A valine on one of the target's helices lay at the heart of this site, met by two heavy-chain loops at once. The target was an AlpA family phage regulatory protein from Pseudomonadota, possibly a single domain of it, and the binder was an antibody Fv. Every structure here was predicted, and every verdict on binding was computed from those structures rather than measured.

Target sequence: MKPQDTPEALADLPPEYVLWSASTVGAVTGLGGRTAIYNAIKNDGLPKPLRIGGRKSMWRKSDVLAWIDSRQQCLSTSPHLMKGKQP

Starting Fv: VH: DVQLVESGGGLVQPGGSRKLSCAASGFTFSDYNMHWVRQAPEMGLEWVAYIFPNVDLQYYGDTVKGRFTISRDNPKNTLFLQMTSLRSEDTAMYYCARALGKDGSLFGAIAYWGQGTSVTVSS VL: NIMLTQSPSSLAVSAGERVTMSCKSTQSLYLSFLNRNLLAWYQQKPGQSPKLLIYWASTRASGVPDRFTGSGSGTDFTLTINSVQPEDLAVYYCHQHSVRSTFGGGTKLEIK

Co-folded model of the target and the binder:
Amino acid sequence: MKPQDTPEALADLPPEYVLWSASTVGAVTGLGGRTAIYNAIKNDGLPKPLRIGGRKSMWRKSDVLAWIDSRQQCLSTSPHLMKGKQP
Amino acid sequence: DVQLVESGGGLVQPGGSRKLSCAASGFTFSDYNMHWVRQAPEMGLEWVAYIFPNVDLQYYGDTVKGRFTISRDNPKNTLFLQMTSLRSEDTAMYYCARALGKDGSLFGAIAYWGQGTSVTVSS
Amino acid sequence: NIMLTQSPSSLAVSAGERVTMSCKSTQSLYLSFLNRNLLAWYQQKPGQSPKLLIYWASTRASGVPDRFTGSGSGTDFTLTINSVQPEDLAVYYCHQHSVRSTFGGGTKLEIK
Repeated sequence: MKPQDTPEALADLPPEYVLWSASTVGAVTGLGGRTAIYNAIKNDGLPKPLRIGGRKSMWRKSDVLAWIDSRQQCLSTSPHLMKGKQP
Repeated sequence: DVQLVESGGGLVQPGGSRKLSCAASGFTFSDYNMHWVRQAPEMGLEWVAYIFPNVDLQYYGDTVKGRFTISRDNPKNTLFLQMTSLRSEDTAMYYCARALGKDGSLFGAIAYWGQGTSVTVSS
Repeated sequence: NIMLTQSPSSLAVSAGERVTMSCKSTQSLYLSFLNRNLLAWYQQKPGQSPKLLIYWASTRASGVPDRFTGSGSGTDFTLTINSVQPEDLAVYYCHQHSVRSTFGGGTKLEIK
């Protein structure tokens, strides 16, 4: 490993290697804070975080973006499209 | 007093390149998602691209993906659109626009618009 | 991409009349984890840049007169102007502001 490796070199990683903090996940998704993020894990299928250093919770950028994409598409031809088209 | 001032438009030949700039003032530029939206003459609005303030995340409309690059220089309060492989259908007024809220999500509305800079792609 | 269809394409009314215009989406714009419909409305007066009127389908932006009302959910959305004023002459666009956003084709409002 070169001693000159910097955070800028890591910014070019493929999305599956880029990790996002809870703060970043909250901003990108619009969920905001940790309570809403963990509620979305529980209730809306947001992927669980990875544990880094045994304590720090981080998410793969690619997993979060895939989750967002799945929330916007009618992937199952919408059986959850609210029966009776309830608004 | 949000102000967005676009520049860099003009006449360009097909296949050519052009870089648009947008100077922002009256708000903390580094807090907001920024957009480019275009409007061809006598036509409706078309979203072009959008960029996050503090995350390496950009999205492009299908008609420009691979040819246009959105970028920002937060210390200089400036948004850019690098356009390459220009086509006649890229002829439009290009608007710089700011998201409604700070640290906006992927899902924030566009709230403030500049006056636009005109790009004409013609032989 | 999510397609938005606006109707009518144009209309003309007298000042003081109530105007209703429609925006229909090919996919639901409801996002459950935010409990929001990602639909906005914009006004573009002749020679001007667009101006935000409504976001989240029904929330009026700051400074927008209360005669402008957004309603609807899912795939069907409506902008209503309860008592049209002469200065409301504009093209009105709906906009879905999800990840890959799109605009409708616009509804041109003229005042007789």

Numbering runs sequentially along each chain. At the start, heavy-chain CDR-H2 covered target W20, T24, V28 and L65, while CDR-H3 met V28, T29 and I68. Light-chain CDR-L1 rested against the target's G30–L31 loop, D44, W67 and R71, and CDR-L3 reached Q72. Each trial was compared with the baseline, the best design up to that point.

Trial 1 made light-chain S98N, and the takeaway was that predicted binding deteriorated. In CDR-L3, the serine had hydrogen-bonded to target Q72, whereas the longer asparagine only leaned on it. Losing that bond may have been the cost in this setting.

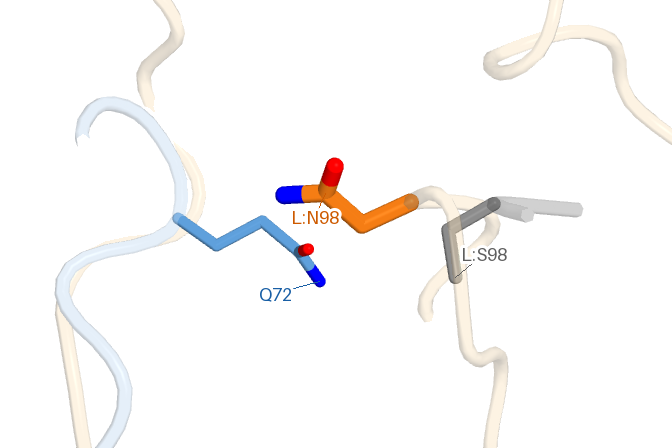
Light-chain S98N beside target Q72, with the old side chain gray, the new one orange and target residues blue. Throughout, dashed lines are the polar contacts of just the one model drawn; the text goes by what most predictions agree on, which may be fewer bonds.

Trial 2 set heavy-chain S105N with light-chain S98N against the baseline, and the predicted advantage went heavily to the baseline. The CDR-H3 serine had grazed target A27 through G30, but the variant could not be placed reliably. Since S98N alone did less harm, the asparagine at 105 probably added to the damage, perhaps by crowding.

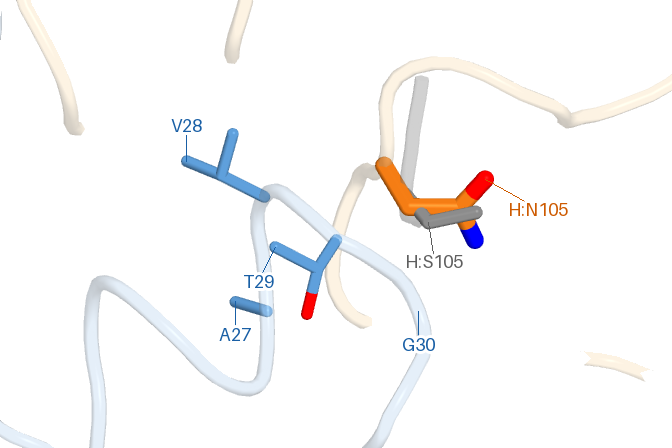
Heavy-chain S105N with target A27, V28, T29 and G30.

Introduced in trial 3, light-chain R100Y was a setback for predicted binding. Neither side chain held a steady target contact from this CDR-L3 position. The binder shifted and heavy-chain V55 left target T24, suggesting an indirect effect.

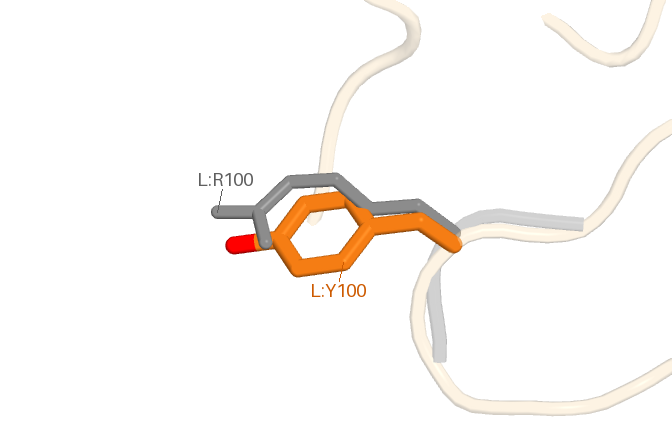
Light-chain R100Y, with no target residue near enough to draw.

Trial 4 combined heavy-chain G108D with light-chain S98N, and predicted binding improved greatly. Position 108 in CDR-H3 made no steady target contact before or after, while N98 now kept the hydrogen bond to target Q72. Heavy-chain V55 slipped off target T24, and light-chain L31 loosened from target R71, so the contacts did not explain the gain. The contrast with trial 1 pointed to G108D, which may have steadied its loop by replacing a flexible glycine, though it was never tried alone. Both changes entered the baseline.

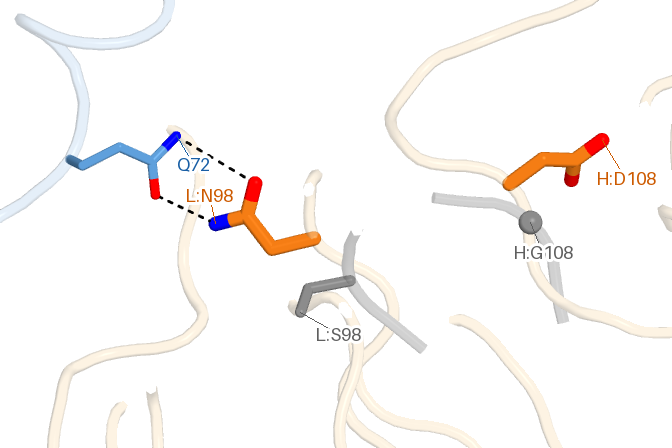
Heavy-chain G108D and light-chain S98N, with target Q72.

In trial 5, heavy-chain L57D with G104Q fell far behind the baseline in predicted binding. The leucine had lain against target W20 and K61, and the glycine had shared a backbone hydrogen bond with V28. No dependable pose emerged. A charge on a greasy patch or a side chain at a close backbone approach could each have been responsible.

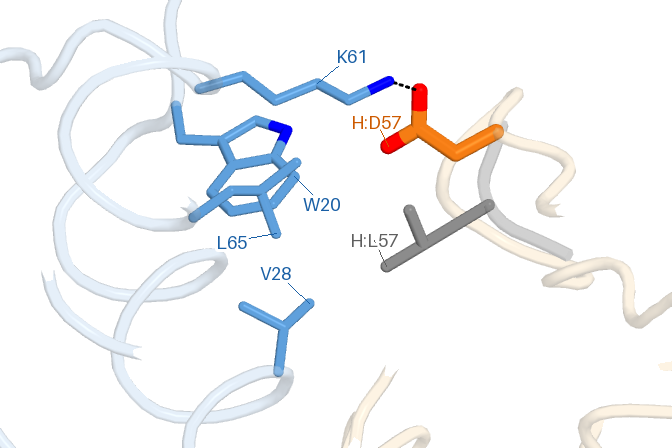
Heavy-chain L57D among target W20, V28, K61 and L65.

Heavy-chain F52Y and S105Y, introduced together in trial 6, were a severe setback for predicted binding. F52 had pressed on target V28, with S105 skimming the same stretch, and the variant's placement was uncertain. An added hydroxyl against valine or a bulky ring at 105 might have fitted poorly, but the two could not be separated.

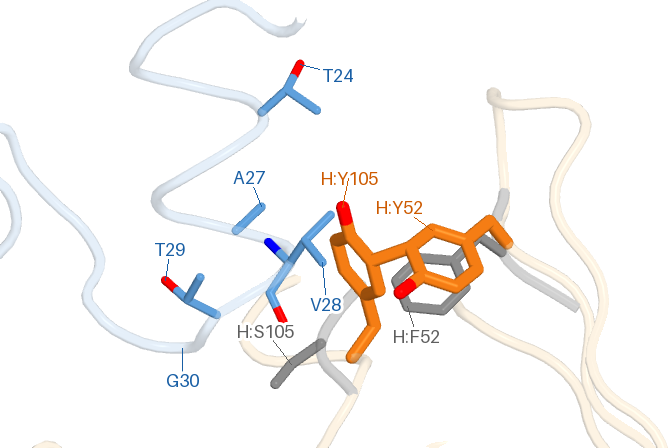
Heavy-chain F52Y and S105Y, laid onto the earlier design's pose, with target T24, A27, V28, T29 and G30.

The takeaway for heavy-chain F107I, in trial 7, was that predicted binding deteriorated sharply. The CDR-H3 phenylalanine had spanned target T29 and I68, and with isoleucine no trustworthy pose was found. Hydrophobicity alone was apparently not enough, and the ring's reach and flat shape probably mattered.

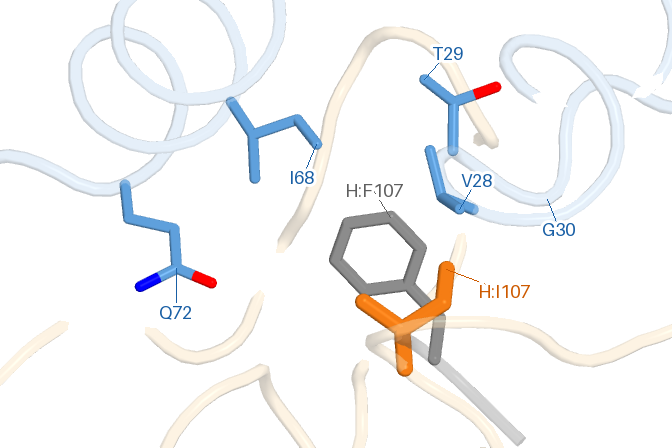
Heavy-chain F107I with target V28, T29, G30, I68 and Q72.

Trial 8 matched heavy-chain D56N plus light-chain V99Y against the baseline, which held a wide predicted advantage. Position 56 kept its backbone hydrogen bond to target K61, though it lost a charge complementary to lysine. Position 99 went from brushing target I68 to brushing D69 as the binder moved. Either the lost charge or the added bulk could have hurt.

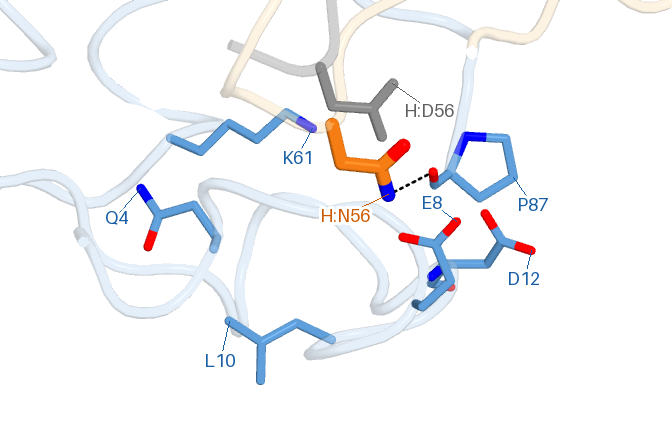
Heavy-chain D56N with target Q4, E8, L10, D12, K61 and P87.

Introduced again in trial 9, now alongside heavy-chain D108 and light-chain N98, light-chain R100Y was neutral for predicted binding and was not kept. Again neither residue engaged the target steadily. The difference from trial 3 suggested that its effect depended on the surrounding design.

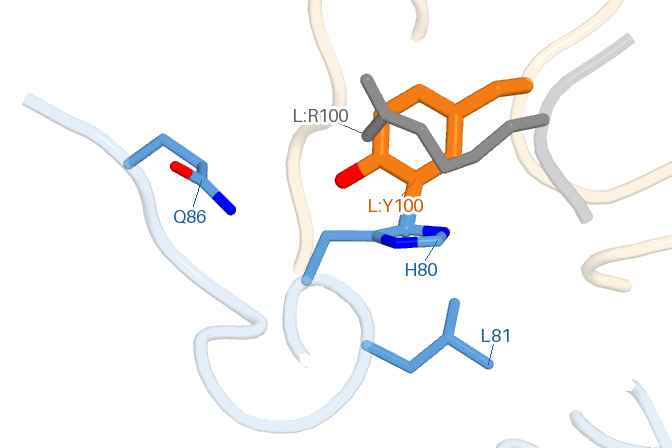
Light-chain R100Y with target H80, L81 and Q86.

Trial 10 made light-chain L34W, and predicted binding deteriorated badly. The CDR-L1 leucine had nestled against target G30 and L31. Tryptophan instead hydrogen-bonded to the T29 backbone and reached W67 and R71, while the pose moved and light-chain F33 lost T29 and R71. The larger ring seemed to compete with its own neighbor.

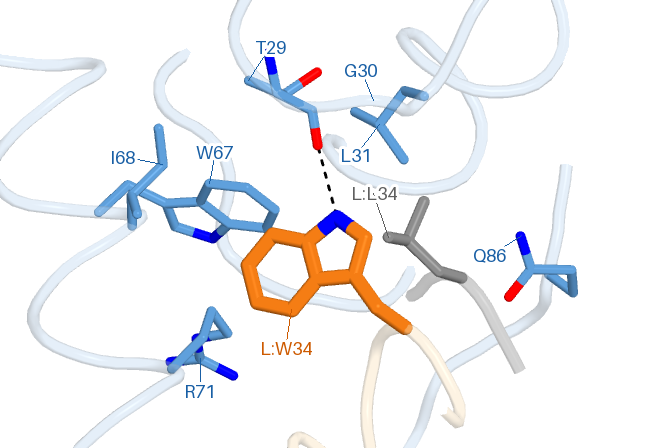
Light-chain L34W with target T29, G30, L31, W67, I68, R71 and Q86.

In trial 11, light-chain V99I against the baseline left the predicted advantage with the baseline. Valine had just reached target I68, and isoleucine made glancing contact with both I68 and Q72. The extra carbon bought no firm packing, but the contacts gave no clear reason for the loss.

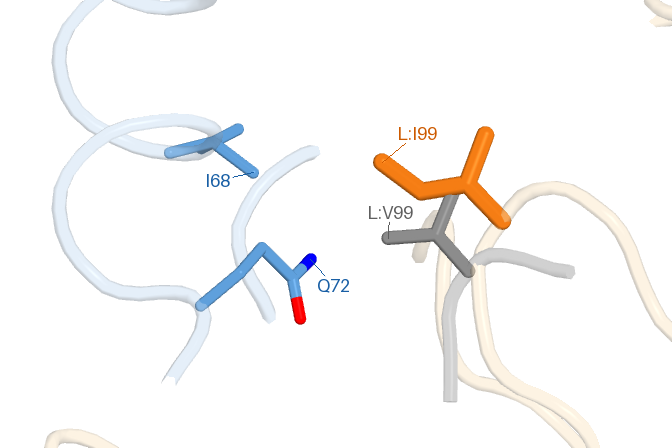
Light-chain V99I beside target I68 and Q72.

Introduced in trial 12, light-chain L31I with N98F was a major setback for predicted binding. Position 31 still grazed target R71 but left Q72, and phenylalanine traded the Q72 hydrogen bond for packing on R71 and Q72. In the shifted pose, light-chain S32 bonded to target D44 and light-chain R100 formed a salt bridge with target D69, while light-chain L34 left target L31. The new polar contacts evidently did not compensate, and neither change could be singled out.

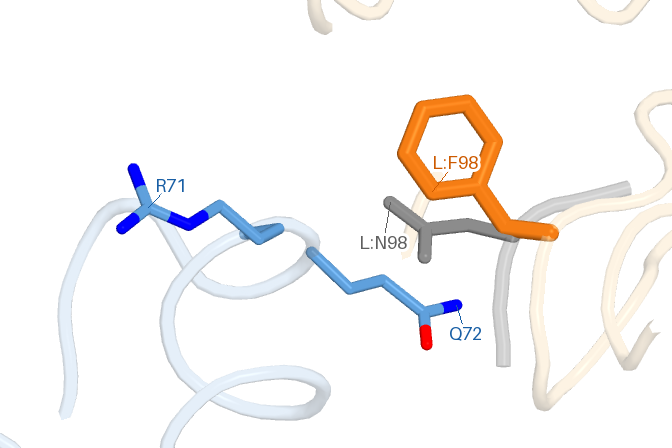
Light-chain N98F beside target R71 and Q72.

For heavy-chain L106I, in trial 13, the takeaway was weaker predicted binding. This CDR-H3 position kept its backbone hydrogen bond and packing with target V28 but lost I68. The binder moved, gaining contacts such as heavy-chain L57 on target V28, but light-chain F33, L34 and N98 lost their holds on target T29, L31 and Q72, respectively. Isoleucine's shape may have seated the loop less well between the helices.

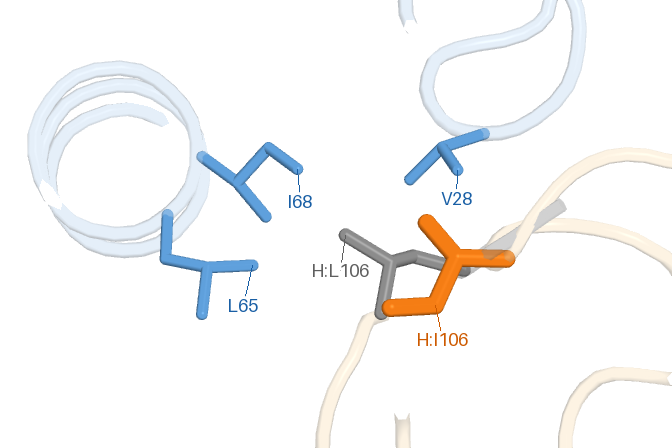
Heavy-chain L106I with target V28, L65 and I68.

Trial 14 pitted heavy-chain S105G against the baseline, and the prediction favored the baseline. Glycine no longer brushed target T29, and the pose shifted. Light-chain S32 gained a bond to target D44, but heavy-chain L57 left W20 and light-chain N98 lost its Q72 bond. Serine may have been small enough to fit while restraining the loop more than glycine.

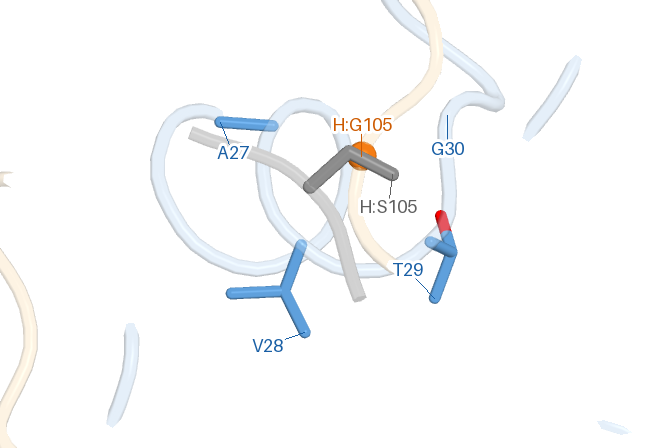
Heavy-chain S105G with target A27, V28, T29 and G30.

Introduced in trial 15, heavy-chain L106V was an improvement for predicted binding. Valine kept the backbone bond to target V28 and the packing on I68, giving up side-chain contact with V28. As the binder resettled, heavy-chain V55 and L57 closed onto V28 and S105 onto T29, although L57 left W20 and light-chain F33 left T29 and D44. Isoleucine is also branched near the backbone, so valine's smaller size, with I68 retained, was the likelier explanation. This change joined the baseline.

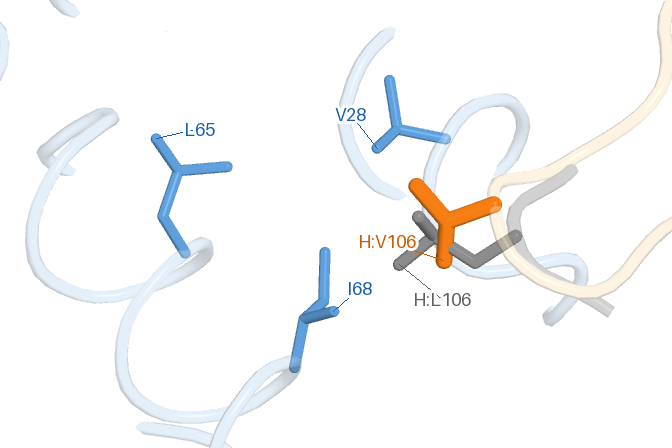
Heavy-chain L106V with target V28, L65 and I68.

Trial 16 made the reversion light-chain N98S, and predicted binding deteriorated. Asparagine had by now been packing against target Q72, which serine hardly reached. Light-chain Q27, S32 and V99 also lost contacts with target Q73, D44 and Q72, respectively. The better residue at 98 thus appeared to depend on the rest of the binder.

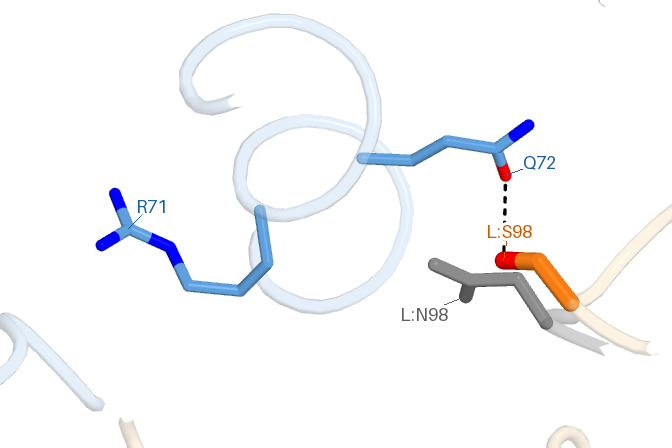
Light-chain N98S beside target R71 and Q72.

In trial 17, heavy-chain F107S with light-chain N98T trailed the baseline by a large predicted margin. Serine swapped the ring's packing on target T29 and R71 for a hydrogen bond to Q72, while threonine still lay against Q72. The pose moved, with some light-chain contacts gained, but heavy-chain V55 and L57 left target V28 and S105 left T29. Trial 7 made the missing ring a likely cause, although N98T may have contributed.

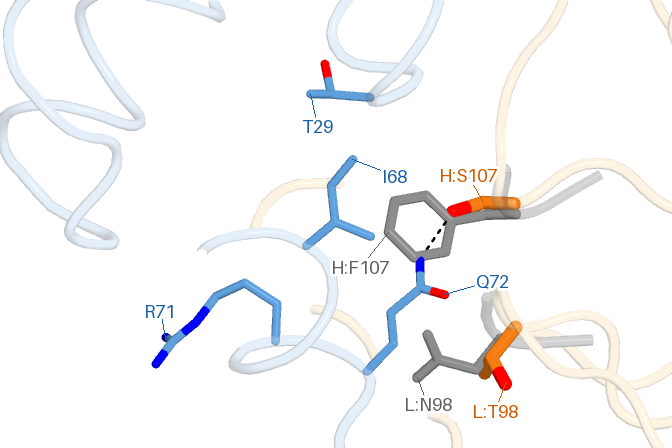
Heavy-chain F107S and light-chain N98T with target T29, I68, R71 and Q72.

The best design came from trial 15 and carried heavy-chain L106V and G108D with light-chain S98N. Its interface was modelled with confidence, and its predicted binding was far better than that of the starting design.

Final Fv: VH: DVQLVESGGGLVQPGGSRKLSCAASGFTFSDYNMHWVRQAPEMGLEWVAYIFPNVDLQYYGDTVKGRFTISRDNPKNTLFLQMTSLRSEDTAMYYCARALGKDGSVFDAIAYWGQGTSVTVSS VL: NIMLTQSPSSLAVSAGERVTMSCKSTQSLYLSFLNRNLLAWYQQKPGQSPKLLIYWASTRASGVPDRFTGSGSGTDFTLTINSVQPEDLAVYYCHQHNVRSTFGGGTKLEIK

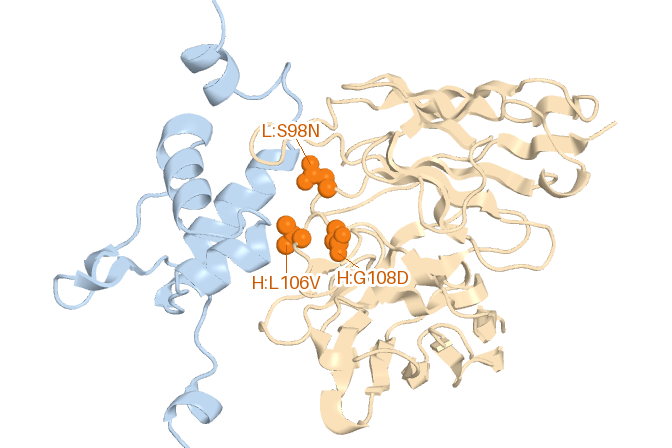
The whole final complex, with the target pale blue, the binder pale orange and the side chains that differ from the start as orange spheres.

For this target, the predictions favored a nonpolar cover over V28 and nearby W20, T24 and L65, supplied by heavy-chain F52, V55 and L57. In CDR-H3 they favored a small serine at 105, a compact valine at 106 that bonded to the V28 backbone and touched I68, and an aromatic ring at 107 against T29 and R71. Heavy-chain D108 with light-chain N98 was the preferred pairing, although D108 made no steady target contact.

On the light chain, the favored design placed F33 against target L31, W67 and R71, with leucine at 34 beside G30 and valine at 99 beside I68 and Q72. Polar partners lined the rim: light-chain Q27 for the target's Q72–Q73 backbone, light-chain S32 for D44, light-chain R100 for D69 and heavy-chain D56 for K61. The predictions argued against removing the ring at heavy-chain 107, enlarging light-chain 34 or 99, replacing heavy-chain S105, or accepting a new hydrogen bond at the expense of established packing.